Scientist: A binder for the HicB family antitoxin of a type II toxin-antitoxin system faces a surface that mixes greasy side chains with acidic ones. How do you cover the first without stranding the second away from water?

The target sequence is: MKFKVVIREGEDGWYVVECPSLPGCISQGKTKKEALENIKEAIELYLEPEEVQVTQKGEQMVEITV

The starting 90-residue minibinder is: STPREREVAAAIGRLKPAARFTLSQMAELEREFPQVFEMRQFSGVPEFVGEVRRAIADPSESEAHERLLKRLYRRLMKAFGALQLAAAAQ

Co-folded model of the target and the binder:
Amino acid sequence: MKFKVVIREGEDGWYVVECPSLPGCISQGKTKKEALENIKEAIELYLEPEEVQVTQKGEQMVEITV
Amino acid sequence: STPREREVAAAIGRLKPAARFTLSQMAELEREFPQVFEMRQFSGVPEFVGEVRRAIADPSESEAHERLLKRLYRRLMKAFGALQLAAAAQ
Repeated sequence: MKFKVVIREGEDGWYVVECPSLPGCISQGKTKKEALENIKEAIELYLEPEEVQVTQKGEQMVEITV
Repeated sequence: STPREREVAAAIGRLKPAARFTLSQMAELEREFPQVFEMRQFSGVPEFVGEVRRAIADPSESEAHERLLKRLYRRLMKAFGALQLAAAAQ
């Protein structure tokens, strides 16, 4: 799966990178390479499944594979 | 975006990669931005930090500690995302 990220140089000389499709998924690195490696890890963690519980009437828990 | 939001974004972005996130970094974040954890977007985060801190104080295996720290880091990103979305709506 591919993600588009936005990278920029911050005021302190660090590269700031964020994934706009994943609100709050932001990272930094001293080099562009490091920043890109860091945001990849952040994206992978951001997308880890959460435990969910069926809490309202009419709700059903169904697993799918994508 | 506000100067406060930019400060929080920078602090979150400076966290070590998820595999290296530590309670020491969490304590620094709490000291630097104490009011952030009172905002509604961070509801439940202080309680979860307490749960993680208590679990890690147990001398159990480090792999369990790493999973808990990754969950906390993920929770922080989600809360900050909610804050960003709320600010954009103004």

Colleague: Binder helix 1 lies by the target's strand residues I26 and Q28, while helix 4 covers target L45 and Y46 and reaches E50. All structures and outcomes here are computed, not measured, and may be mistaken.

Scientist: Help me understand how I12F/R14N/R74V/L85M affects recognition. Binder I12 touches target I26, R14 grazes target D12 and Q28, and L85 meets target P23. Binder R74 touches target L45, bonds to the E48 backbone and pairs with E50.

Colleague: Predicted recognition suffers greatly, with no reliable placement on the target. Valine cannot make arginine's polar bonds, which may contribute. The start remains the parent sequence, the best so far and the basis for new mutations.

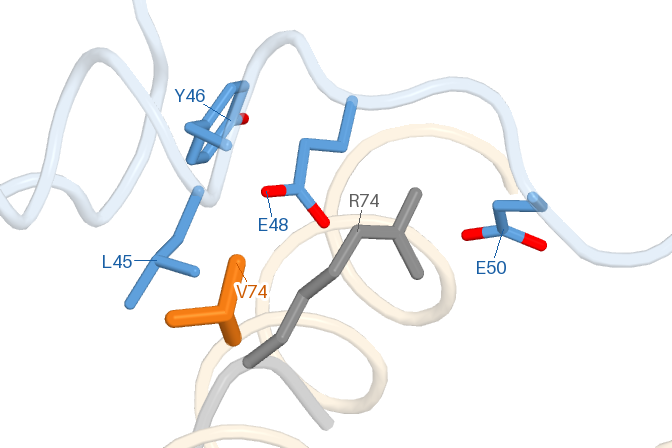
R74V near target L45, Y46, E48 and E50, with the old side chain gray, the new one orange and target residues blue. Dashes in these pictures mark polar contacts in a single prediction; the text follows the consensus of the predictions, so the two can differ.

Scientist: Is the effect of P17H/K78I/L85M on affinity positive, negative, or null? The original residues touch target N38, Y46 and P23, respectively.

Colleague: Strongly positive in the prediction, so this becomes the parent sequence. Binder H17 grazes target W14 and Q28, while I78 and M85 keep their predecessors' partners. The pose shifts: binder R14 pairs with target E41 and F21 settles on target V16 and I26, while I12 leaves target I26 and R74 loses its packing against target E50. Burying F21 plausibly helps, but no single mutation can take the credit.

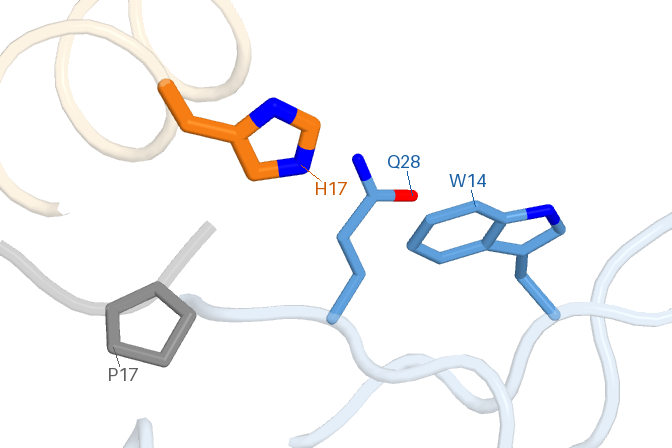
P17H near target W14 and Q28, with the old binder overlaid on the new pose.

Scientist: What does L15F/F21Q/R74A do to binding? Binder L15 grazes target L45, F21 covers target V16, I26, S27 and Q28, and R74 engages target L45, Y46, E48 and E50.

Colleague: Negative, and predicted to be sharply so. No convincing complex forms, perhaps because both an aromatic anchor and a salt bridge are removed.

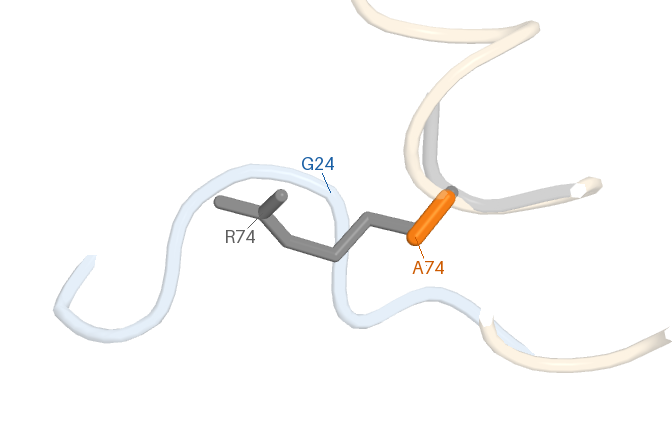
R74A with target G24, the old binder overlaid on the new pose.

Scientist: Is F21V/K70L/Y73A harmful or helpful? Binder F21 covers the target strands, K70 touches target L45, and Y73 touches target A42 and L45.

Colleague: Very harmful in the model, leaving the docking uncertain. Valine and alanine probably cover too little of the surface that the rings occupy.

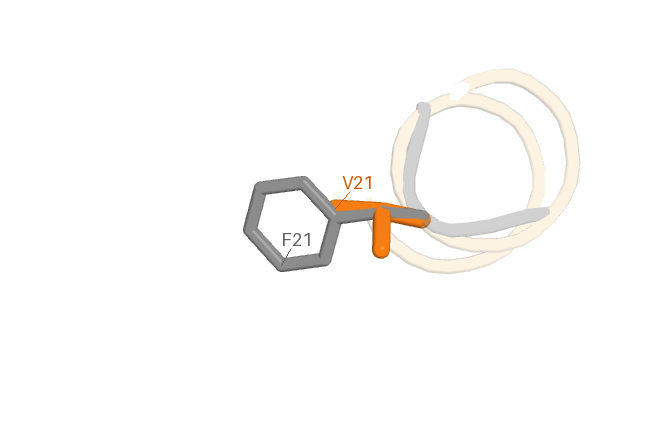
F21V, with the old binder overlaid on the new pose.

Scientist: Does R14Y/F21S/R74S make the binder stickier? The arginines pair with target E41 and E50, and F21 rests on the target strands.

Colleague: No, it is predicted to be far less sticky, with no dependable pose. Losing charge pairing along with a hydrophobic ring is a likely cause.

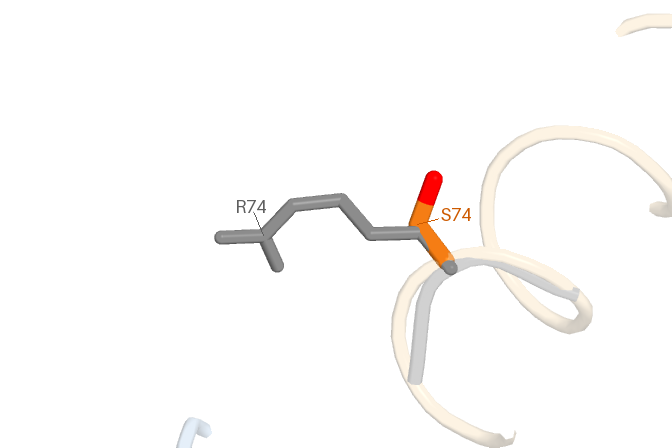
R74S, with the old binder overlaid on the new pose.

Scientist: How does L15F/R71M/F80S affect recognition? Binder L15 and R71 only brush target L45 and E50, while F80 lies against target G24 and I26.

Colleague: Modelled recognition suffers badly, and the placement is unresolved. Serine may leave nonpolar surface uncovered, though added bulk at binder position 15 could also matter.

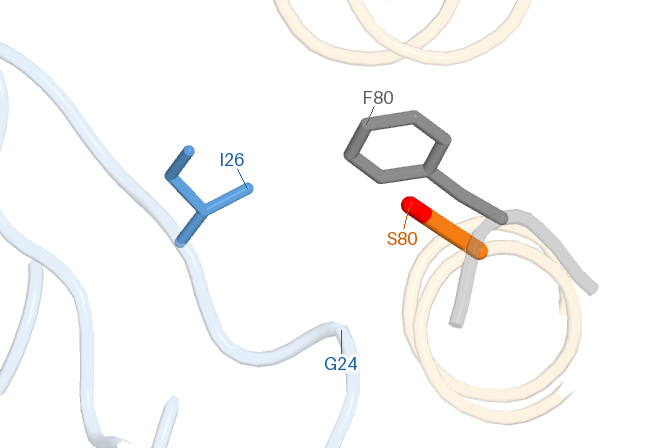
F80S near target G24 and I26.

Scientist: Which way does Y73L/R74H/M77W move affinity? Binder Y73 touches target A42 and L45, R74 pairs with target E50, and M77 nestles among target C25, A42 and Y46.

Colleague: The computed effect is strongly negative. Binder L73 keeps only target L45, while W77 adds target G24 and L45. Binder H74 hydrogen-bonds to target E50 and the Y46 backbone, but neither it nor binder R75 retains a salt bridge to E50. Broader contact apparently fails to make up for lost charge pairing.

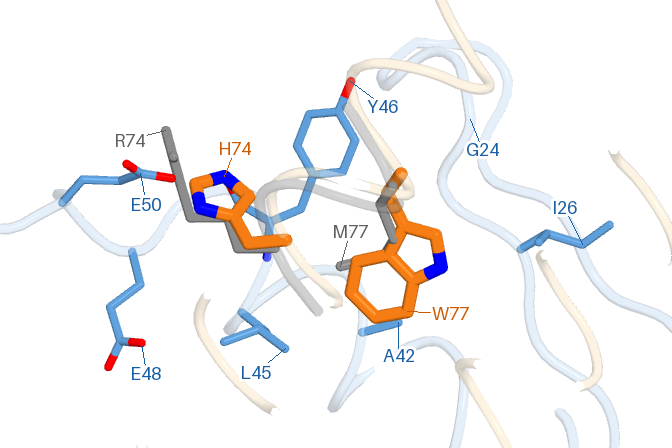
M77W and R74H near target G24, I26, A42, L45, Y46, E48 and E50.

Scientist: Briefly, what does R14H/F21Y/M77L/Q84F do to binding? In order, the old residues meet the target's E41, strands, patch around A42, and G24 backbone.

Colleague: The prediction is very negative, with no trustworthy arrangement. Phenylalanine cannot replace glutamine's hydrogen bond, but any of these mutations could contribute.

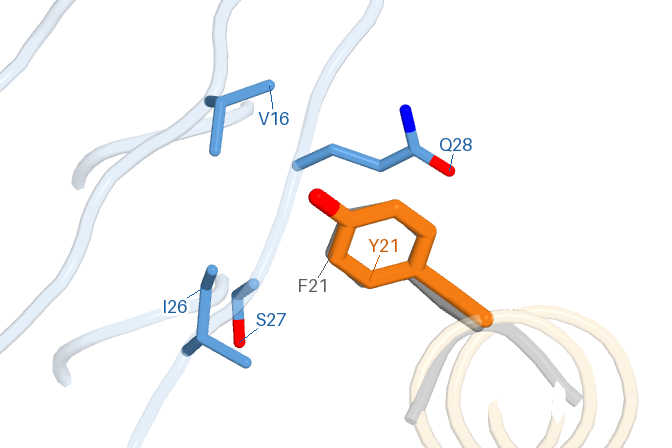
F21Y near target V16, I26, S27 and Q28.

Scientist: Does F21M/M77L/F80N help or harm the complex? Binder F21 and F80 share target I26, and M77 touches target C25, A42 and Y46.

Colleague: It is expected to do severe harm, and no clear pose emerges. Removing both rings may strip too much cover from target I26.

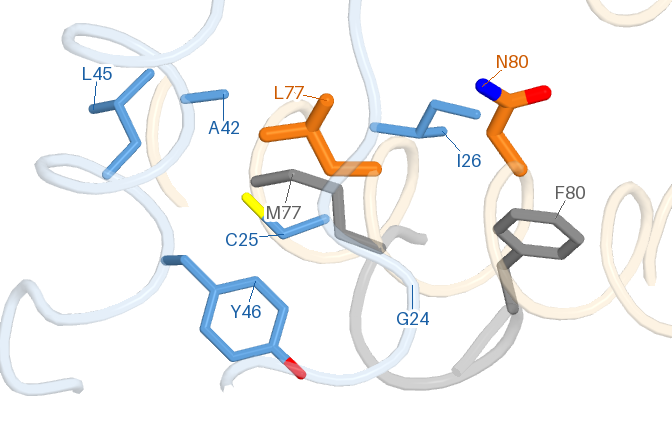
M77L and F80N near target G24, C25, I26, A42, L45 and Y46.

Scientist: Is the binder stickier with R14Y/F21D/Q25I/M85Y? Binder R14 pairs with target E41, F21 and Q25 touch target I26, and M85 meets target P23.

Colleague: No, much less sticky by prediction, with no settled placement. Aspartate would probably be costly to bury against the target's hydrophobic strand residues.

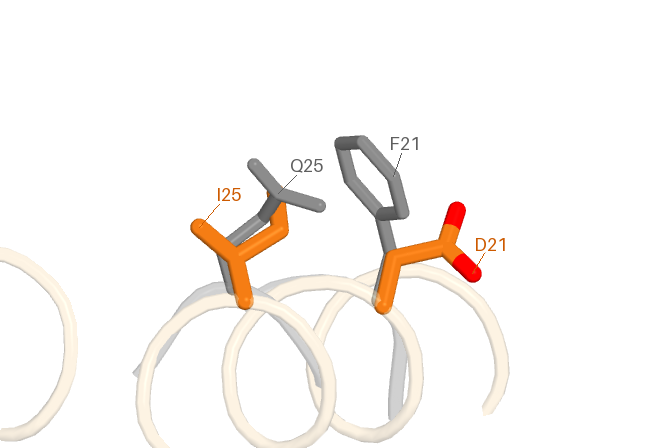
F21D and Q25I, with the old binder overlaid on the new pose.

Scientist: What happens to recognition with T22I/R40P/K70R/I78F? Binder T22 grazes target I26, loop residue R40 has no steady partner, and K70 and I78 touch target L45 and Y46.

Colleague: Predicted recognition looks essentially the same, so the parent sequence stays. Binder I22 rests on target I26, R70 adds a salt bridge to target E48, and F78 keeps target Y46. Among other small shifts, binder R75 loses its pairing with target E50, so gains and losses may cancel.

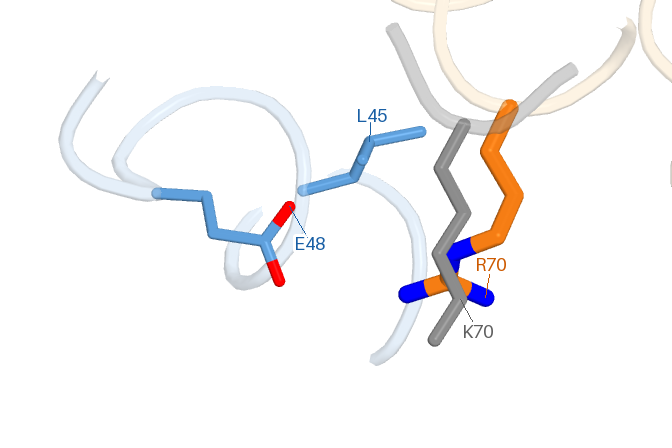
K70R near target L45 and E48.

Scientist: Is F21L/T22F/G81S positive, negative, or null for affinity? Binder F21 covers the target strands, T22 grazes target I26, and G81 skims target P23 and G24.

Colleague: Strongly negative in the model, without a credible pose. Leucine lacks the ring's flat face, and the other substitutions may crowd the interface.

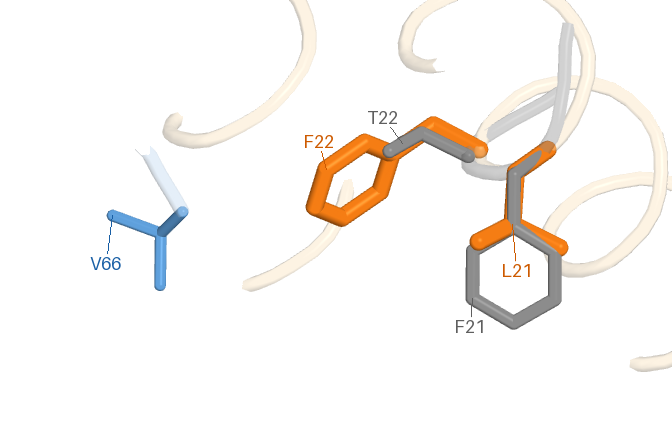
F21L and T22F with target V66, the old binder overlaid on the new pose.

Scientist: How does L15I/F21Y/K70H affect binding? Binder L15 grazes target L45, K70 leans on it, and F21 spans the target strands.

Colleague: Negative, by a wide predicted margin. Binder I15 has no steady contact, H70 keeps target L45, and Y21 keeps target I26, S27 and Q28 but loses V16. Binder R74 stops packing against target Y46, and R75 loses its bridge to target E50. The added hydroxyl may suit the strands poorly, though it is not tested alone.

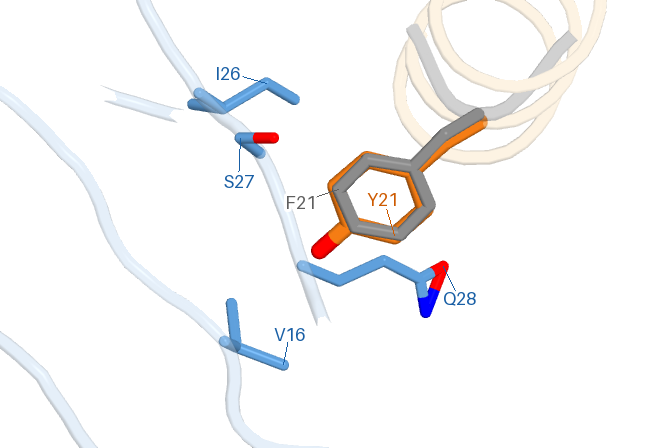
F21Y near target V16, I26, S27 and Q28.

Scientist: Is L15M/Q25S/Y73F/R75I harmful or helpful? Binder L15 brushes target L45, Q25 touches target I26, Y73 meets target A42 and L45, and R75 pairs with target E50.

Colleague: Very harmful, as computed, and the binder's position is uncertain. Lost packing and charge could both matter, but the contacts single out no cause.

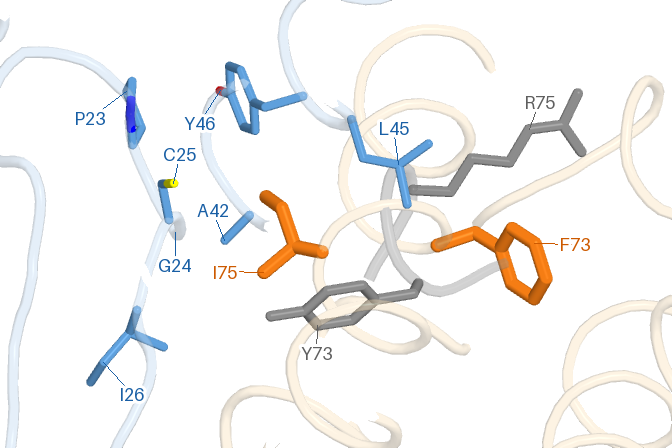
Y73F and R75I with target P23, G24, C25, I26, A42, L45 and Y46.

Scientist: Does R14N/M77Y/Q84Y make it stickier? Binder R14 pairs with target E41, M77 sits by target A42, and Q84 bonds to the target's G24 backbone.

Colleague: No, it is expected to be far less sticky, with no reliable docking. The tyrosines may be too bulky, and asparagine cannot form the salt bridge.

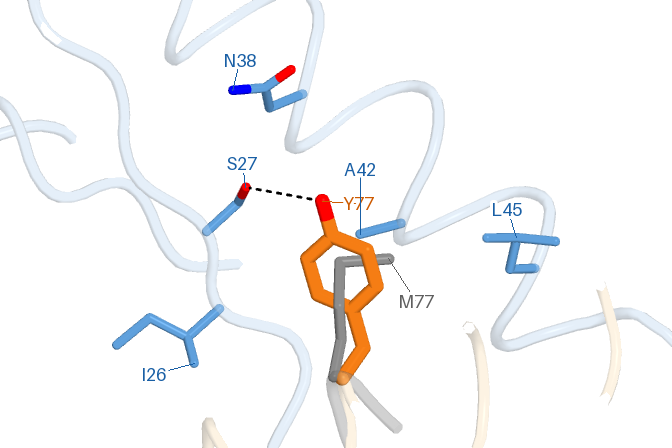
M77Y with target I26, S27, N38, A42 and L45, the old binder overlaid on the new pose.

Scientist: How does recognition respond to F21V/T22N/R74N? Binder F21 covers the target strands, T22 skims target I26, and R74 bonds to target Y46, E48 and E50.

Colleague: It suffers heavily in the prediction, with no well-defined complex. The shorter side chains at binder positions 21 and 74 probably cannot reach their partners.

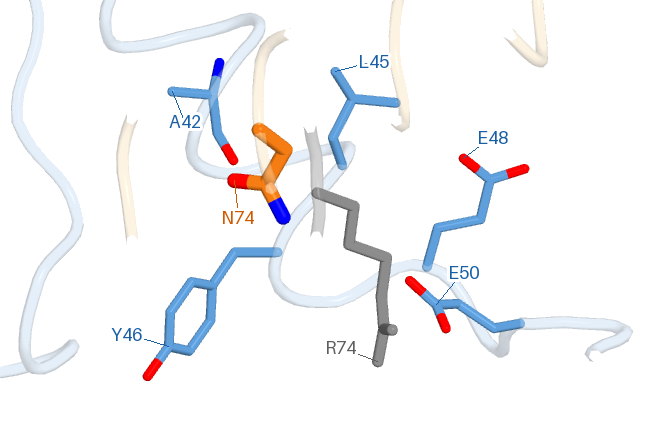
R74N near target A42, L45, Y46, E48 and E50.

Scientist: What is the effect of H17M/K70F/G81A on affinity? Binder H17 grazes target W14 and Q28, K70 touches target L45, and G81 skims target P23 and G24.

Colleague: Predicted to be very negative, with no secure pose. These modest contacts don't explain it, although binder position 81 may lack room for a side chain.

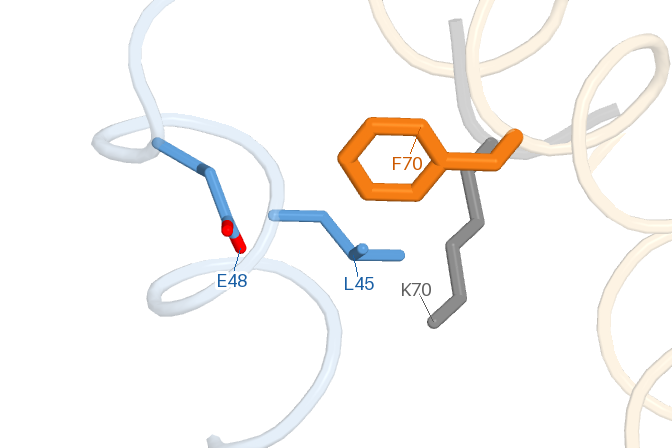
K70F near target L45 and E48.

Scientist: What does K70R/R74K/I78F/F80L do to binding? Binder K70 touches target L45, R74 pairs with target E50, I78 meets target Y46, and F80 covers target G24 and I26.

Colleague: Positive: predicted binding improves, and this becomes the parent sequence. Binder R70 adds a salt bridge to target E48, while K74 lies along target L45, Y46 and E50, keeping the E48 backbone bond and E50 bridge. Binder F78 touches target Y46, L80 and M77 meet target G24, and R75 loses its pairing with target E50. Since K70R/I78F also appears in the neutral design, the gain may come from R74K or F80L, or from omitting T22I/R40P.

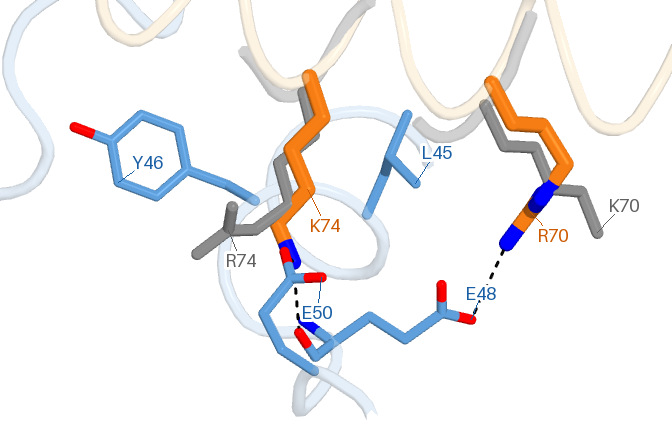
R74K and K70R near target L45, Y46, E48 and E50.

Scientist: Which design is best overall?

Colleague: That one, with far better predicted binding than the start. It carries P17H/K70R/R74K/K78F/F80L/L85M, and reads: STPREREVAAAIGRLKHAARFTLSQMAELEREFPQVFEMRQFSGVPEFVGEVRRAIADPSESEAHERLLRRLYKRLMFALGALQMAAAAQ

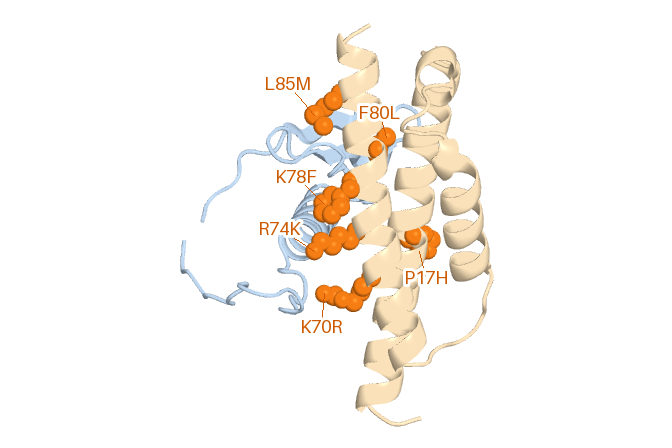
The whole final complex, with the target pale blue, the binder pale orange and side chains that differ from the start as orange spheres.

Scientist: So what does this target want from a binder?

Colleague: The predictions favor a hydrophobic centre bordered by positive charge. Binder F21 covers target V16 and I26 through Q28, with binder Q25 alongside. Flexible binder M77 fits among target G24, C25, A42 and Y46, while the binder's aromatic Y73 and F78 cover target L45 and Y46. Binder L80 and M85 supply nonpolar contact to the target's P23–G24 loop, and binder Q84 hydrogen-bonds to its backbone. Long basic side chains at binder positions 14, 70 and 74 pair with target E41, E48 and E50.

They disfavor designs that replace F21 or M77, remove the charge at 14 or 74, put a small polar residue at 80, or enlarge G81. Those binder mutations always come with others, so each warning is an inference.